# Mutations in a minibinder against a methyltransferase domain

A phenylalanine on a target helix stood out at this site, where several binder side chains gathered around its ring beside a short target strand. The target was a methyltransferase domain-containing protein from Pseudomonadota, possibly a single domain of it, and the binder had 84 residues. All structures and binding outcomes here came from computation, not experiment.

Target sequence: MKPTEIGKAYNQITHLWESNDFDINNGIEQHKRAVTFAKGRGHALDIGCGCTGRFIELLLDEGFSPSGIDVSADMLDIARQRHPNINFVQADICEYSLDEKYDFITAWDSIWHIPLAEQRNVLTKIVASLNVGGVFMGPKLF

Starting binder: MLILRFRLGGRSYVLTIVPDDDWFIVRLEREDDDDDDDDDDDDDEDEIIKLVIAALKAGNPEDVVADIFANFDDDDVEVEVEED

The predicted pose of the binder on its target:
Amino acid sequence: MKPTEIGKAYNQITHLWESNDFDINNGIEQHKRAVTFAKGRGHALDIGCGCTGRFIELLLDEGFSPSGIDVSADMLDIARQRHPNINFVQADICEYSLDEKYDFITAWDSIWHIPLAEQRNVLTKIVASLNVGGVFMGPKLF
Amino acid sequence: MLILRFRLGGRSYVLTIVPDDDWFIVRLEREDDDDDDDDDDDDDEDEIIKLVIAALKAGNPEDVVADIFANFDDDDVEVEVEED
């Protein structure tokens, strides 16, 4: 993978996010607070991770072993270029079964638009996937 | 910050919820770590989710108590508000 190809991908992402008034720092301070509640530093999951990898990077810096889920193959292609050693899964969390236990799960700007019945099912799946002392951080759903 | 101490299936749990205007933090742990803790606790899952949903819907500590006790016996749940 050539450096110029990475630079072009980053420029395209930055341009798109700036034109949509995206704040790359959005959620960073909240996640810094949330990780202080987690007892372990094992597996972590970013649901609706997109392409920026900002929470993946935060979780790596905090000592977690993160992975990501997103419905968009295009977003994950970019995420994989940025973080080739991270496992990214293309999936809809409403339909996807979580097979691991996590010390930290985040769904920052995802799942809030899902109908209430599906939100309950997703919340159930997430809580069942937490290790003892694990933390879920998510948007206000109700 | 809310700390809910409750019992289900003979187990003691602590649920910590930090609500905000736009987001929340949820942590679940057992209060008692005894040596007989090899039981299957999947049966408690539905009741734990009901507690999580009630706490998130209430939006503040005083309303959490009212909503929780509407759905649970007040002998089974103890609510604590703690400054984070």

Initially, the binder's third strand formed backbone hydrogen bonds with target Gly133, Phe136 and Gly138, while its first helix lay against the target helix bearing Arg120 and Val127. Each mutant was built from, and compared with, the best design so far, called the incumbent. All mutations were in the binder.

## The third strand and its neighbors

When Asp21 to Arg, Arg27 to Lys, Arg30 to Pro and Val52 to Asp were applied, predicted binding fell sharply. No reliable pose emerged. Arg27 had hydrogen-bonded to the backbone of target Phe37, whereas the other positions had only grazed the target. Proline may also have disrupted the strand, but no cause was isolated.

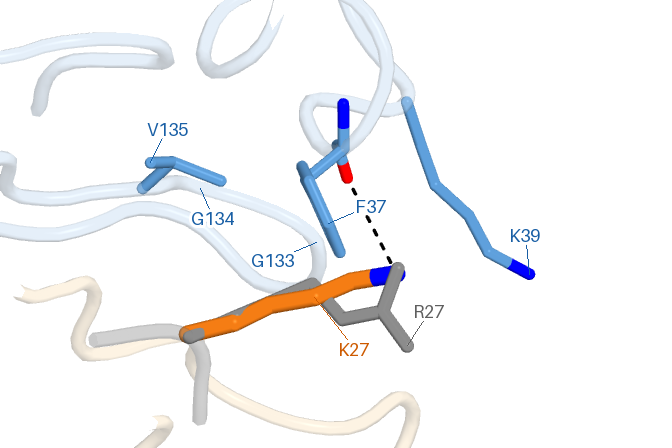
Arg27 to Lys near target Phe37, Lys39 and Val135, with the old side chain gray, the new one orange and target residues blue. These views use one predicted model apiece and draw its polar contacts as dashes; the text follows the consensus of the predictions, so the two can differ.

The binder with Asp20 to Glu, Ile25 to Asn, Asp46 to Ser and Ile53 to Met was expected to bind far less avidly than the incumbent. It could not be placed with confidence. Ile25 had rested on target Ala34 and Phe37, a nonpolar patch probably ill suited to asparagine, though the other mutations may have contributed.

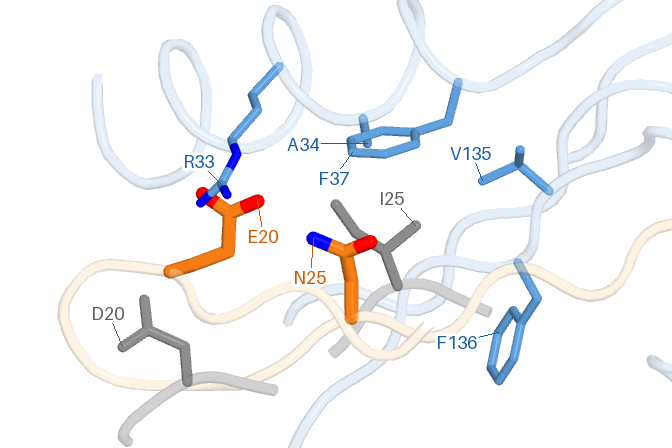
Ile25 to Asn and Asp20 to Glu, laid onto the earlier pose, with target Arg33, Ala34 and Phe37.

Val26 to Ala was predicted to be about neutral for binding, and was not adopted. Both residues paired with target Phe136 through the backbone, which plausibly left side-chain size unimportant.

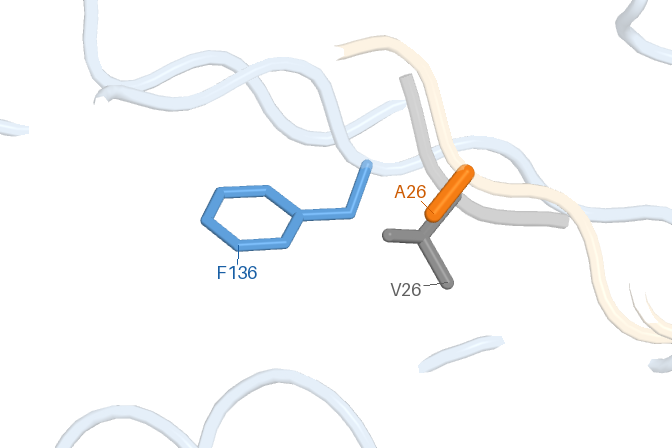
Val26 to Ala beside target Phe136.

When Glu29 to Val was modeled, the complex was destabilized. The salt bridge to target Lys39 disappeared, and valine merely brushed Val132 and Gly133. Binder Trp23 also exchanged target Gln30 and Met137 for Pro139.

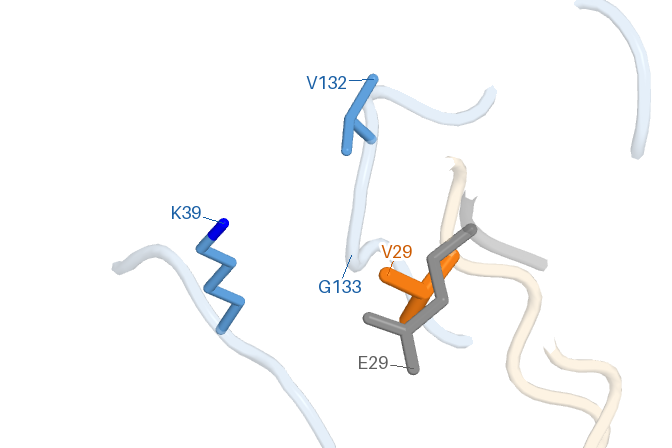
Glu29 to Val with target Lys39, Val132 and Gly133.

For Val26 to Ala with Arg27 to Glu, the predicted change in binding was a large decrease. The pose became uncertain. Since Ala26 alone had been tolerated, suspicion fell on glutamate, which could not donate a side-chain hydrogen bond to the target backbone as arginine could.

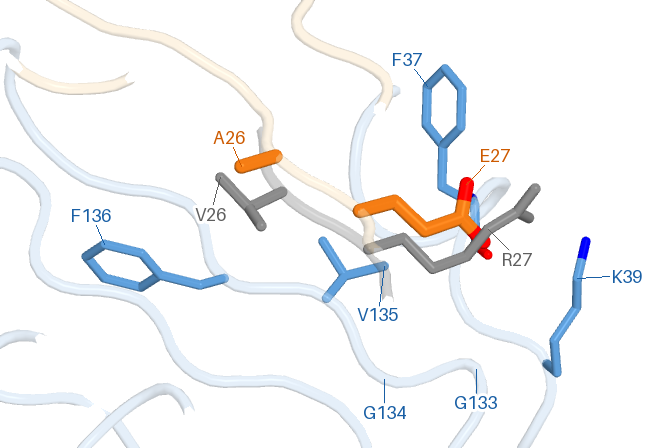
Arg27 to Glu and Val26 to Ala with target Phe37, Val135 and Phe136.

Between the incumbent and the mutant with Leu2 to Ile, Arg27 to Glu, Asp39 to Glu and Ile53 to Val, the better predicted binder was the incumbent, by far. Again there was no dependable pose. Leu2 and Asp39 had lacked persistent contacts, and Ile53 had touched target Arg120 and Leu123. The recurring Glu27 was the likeliest cause.

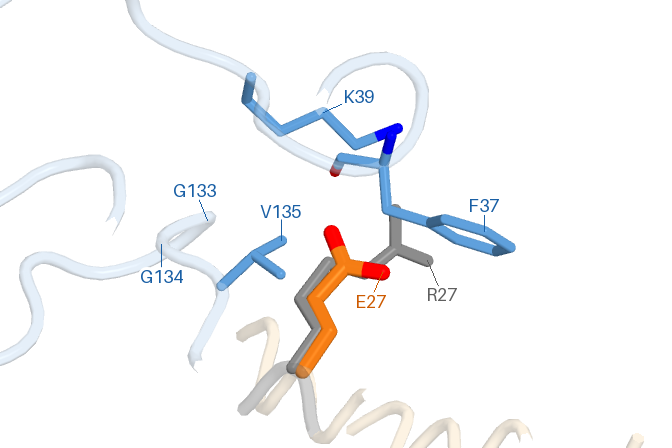
Arg27 to Glu with target Phe37, Lys39 and Val135.

With Glu29 to Arg, predicted binding went down. Like valine, arginine gave up the salt bridge to target Lys39 and only skimmed Val132 and Gly133, suggesting that the charge pair helped in this background.

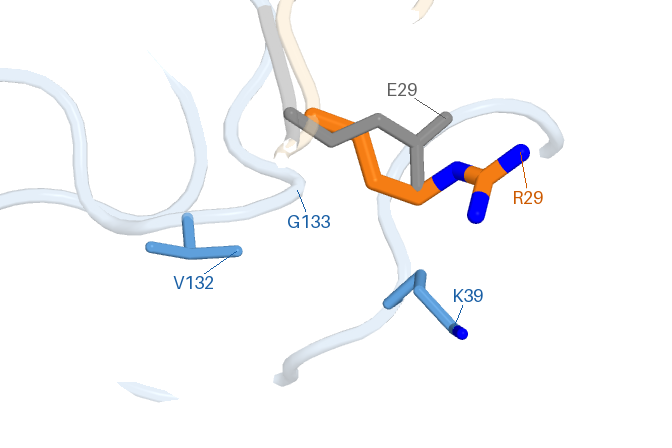
Glu29 to Arg with target Lys39, Val132 and Gly133.

The binder carrying Phe24 to Arg, Asp46 to Ala, Ile49 to Gly and Leu56 to Ala was expected to bind much less avidly. No convincing complex formed. Phe24 had lain against target Phe136 and Gly138 through Lys140, and Ile49 against Thr124 and Val127, so nonpolar packing was probably lost from both strand and helix.

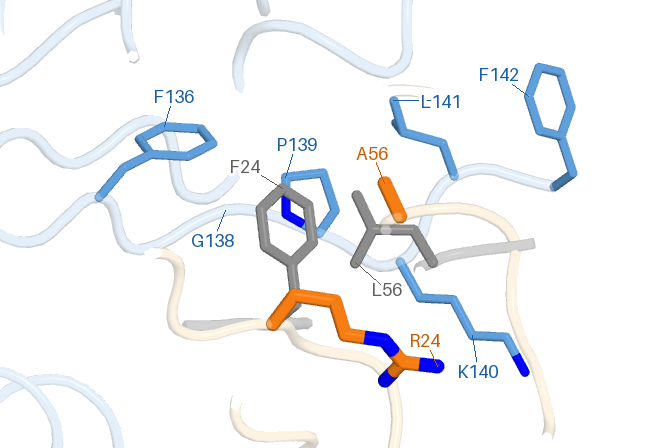
Phe24 to Arg and Leu56 to Ala with target Phe136, Pro139 and Phe142.

Arg27 to Tyr was predicted to be detrimental to binding. Tyrosine kept the contacts with target Gly133 and Val135 and leaned on Phe37, but lacked arginine's hydrogen bond to the Phe37 backbone. The added packing apparently did not compensate.

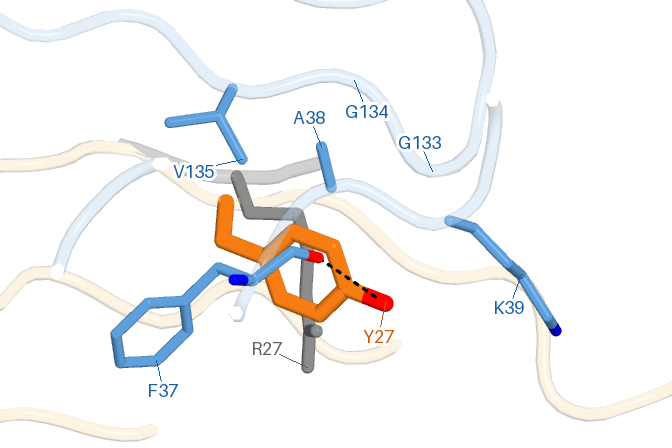
Arg27 to Tyr with target Phe37, Gly133 and Val135.

## The Lys140 loop and the strand register

When Pro19 to Leu, Val26 to Ala, Ala55 to Val and Lys57 to Ala were modeled together, the complex was stabilized. This mutant became the incumbent. Leu19 reached target Lys140, which proline had not steadily touched. Ala26 retained its backbone pairing, Ala57 still met target Phe142, and Val55 made no lasting contact. Binder Phe24, Ile25 and Ile49 gained target Met137, Arg33 and Ala128, respectively. The benefit could not be assigned to one mutation.

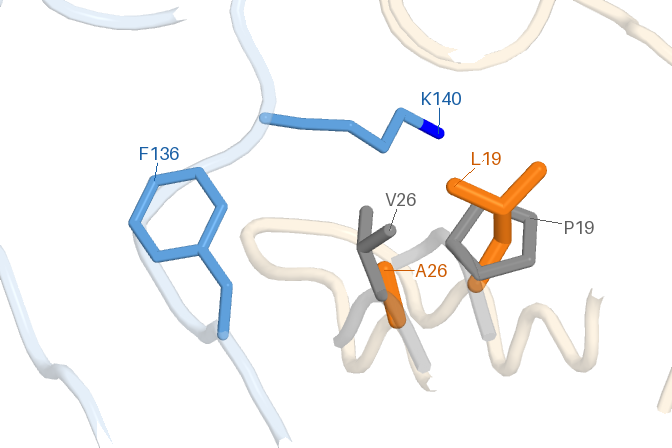
Val26 to Ala and Pro19 to Leu with target Phe136 and Lys140.

For Asp21 to Asn, Asp22 to Leu, Phe24 to Val and Leu28 to Gln, the predicted change in binding was negligible. The incumbent stayed. The mutant had shifted: Asn21 hydrogen-bonded to the backbone of target Lys140, Leu22 moved onto Gln30, Arg33, Ala34 and Met137, and Val24 onto Ala34, Phe37 and Val135. The former backbone bonds at binder positions 20, 22, 24 and 28 were lost, and the new contacts seemingly offset them.

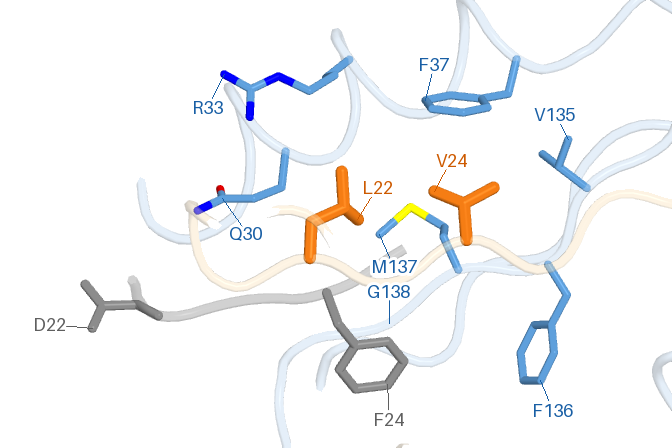
Phe24 to Val and Asp22 to Leu, with the old binder laid onto the new pose, near target Gln30, Phe37 and Met137.

## The first helix and the strand edge

Of the incumbent and the mutant with Glu29 to Thr and Ala58 to Glu, the better predicted binder was the mutant. Both mutations were carried forward. Glu29 had by then only fleeting contact with target Lys39, as did threonine, so there was no steady salt bridge to lose. Glu58, in the loop after the helix, came just within reach of target Arg120. Charge attraction may have helped, but the mutations were not separated.

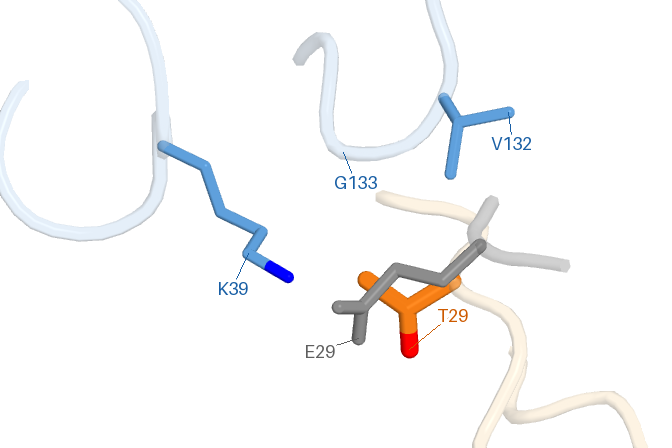
Glu29 to Thr with target Lys39, Val132 and Gly133.

When Ala54 to Tyr was applied, predicted binding dropped steeply. Neither helix residue touched the target consistently, and small contact changes elsewhere did not explain the loss. The bulky ring may have disturbed the binder's own packing.

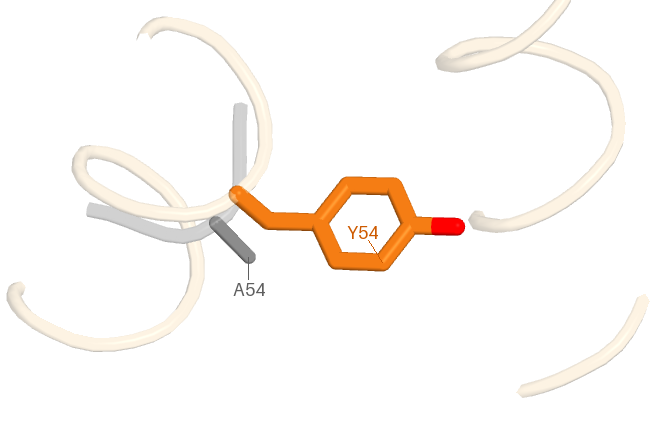
Ala54 to Tyr, with no target residue close enough to draw.

The binder with Arg27 to Tyr, Glu45 to Lys, Val52 to Ala and Glu58 to Ala was expected to bind far less avidly. Its placement was unreliable. Besides repeating the unfavorable Tyr27, it shortened a side chain resting on target Val127 and removed acids near Lys101 and Arg120, any of which may have contributed.

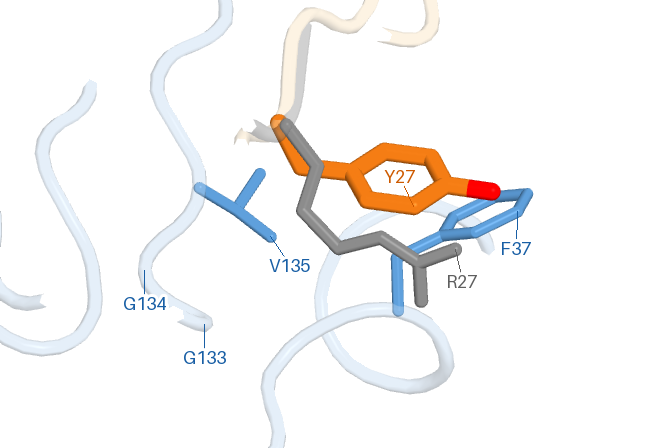
Arg27 to Tyr with target Phe37, Gly133 and Val135.

Asp46 to Arg with Ala54 to Tyr was predicted to be strongly detrimental. Neither position held a steady target contact before or after, although binder Leu19 left target Lys140. Tyr54 alone had caused a large loss, so the effect of Arg46 remained unclear.

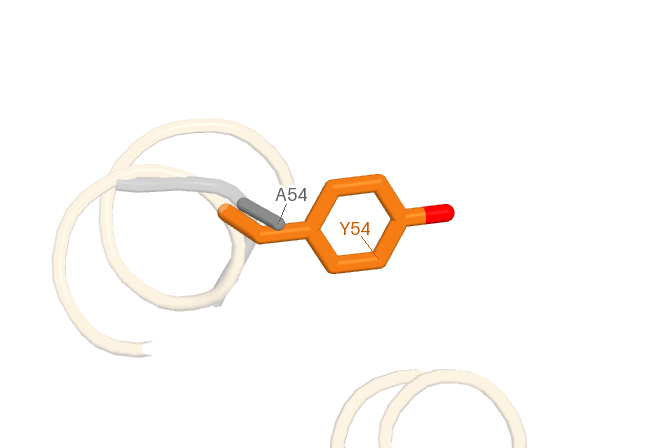
Ala54 to Tyr, without any target residue near enough to show.

When Ile53 to Val was modeled, the complex was stabilized, and the mutant became the incumbent. Valine touched the same target residues, Arg120, Leu123, Thr124 and Val127, while binder Phe24 regained Lys140. The smaller side chain may have let the helix seat better; in this design, Glu58 formed a salt bridge with Arg120.

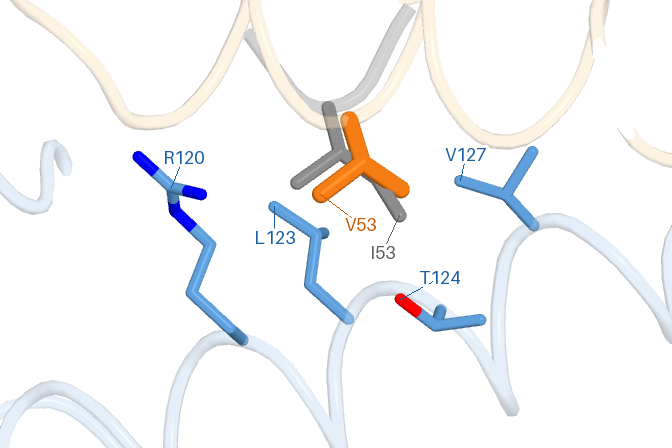
Ile53 to Val with target Arg120, Leu123, Thr124 and Val127.

For Glu58 to Gly, the predicted change in binding was a decrease. Glycine lost both the packing and the salt bridge with target Arg120, and binder Pro61 lost Phe142. This supported a role for the acid, although added loop flexibility may also have mattered.

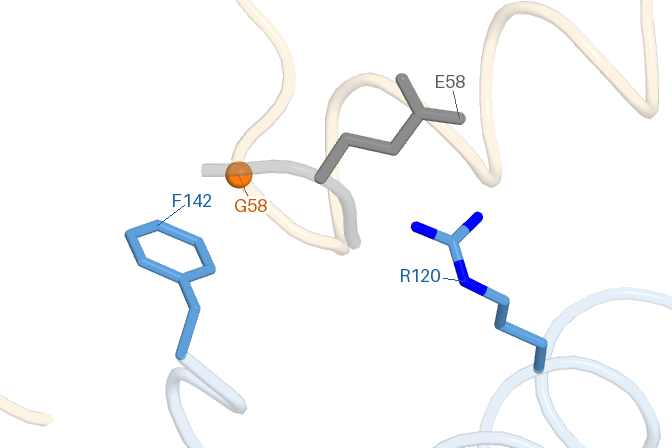
Glu58 to Gly with target Arg120 and Phe142.

## The whole interface

The best design carried Leu19, Ala26, Thr29, Val53, Val55, Ala57 and Glu58. Its modeled interface was confident, and its predicted binding far exceeded that of the start.

Final binder: MLILRFRLGGRSYVLTIVLDDDWFIARLTREDDDDDDDDDDDDDEDEIIKLVVAVLAEGNPEDVVADIFANFDDDDVEVEVEED

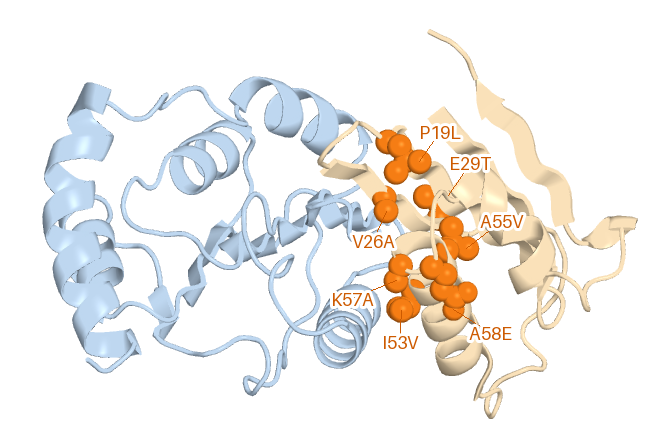
The final complex, with the target pale blue, the binder pale orange and side chains that differ from the start as orange spheres.

The predictions favored a binder strand paired with target Gly133, Phe136 and Gly138. Its side chains were aromatic at 23 and 24, nonpolar at 25 against target Phe37, and arginine at 27 for the backbone hydrogen bond; alanine sufficed at 26. On the binder helix, they favored nonpolar residues at 49, 52 and 53 around target Val127, with valine preferred to isoleucine at 53. Glu58 complemented target Arg120, and Glu45 paired with Lys101, though it was never tested alone.

The predictions argued against replacing Arg27, placing tyrosine at 54 or glycine at 58, and putting valine or arginine at 29 while its salt bridge was intact. Polar residues at 24 or 25 and glycine at 49 also appeared unfavorable, but only in combined mutants.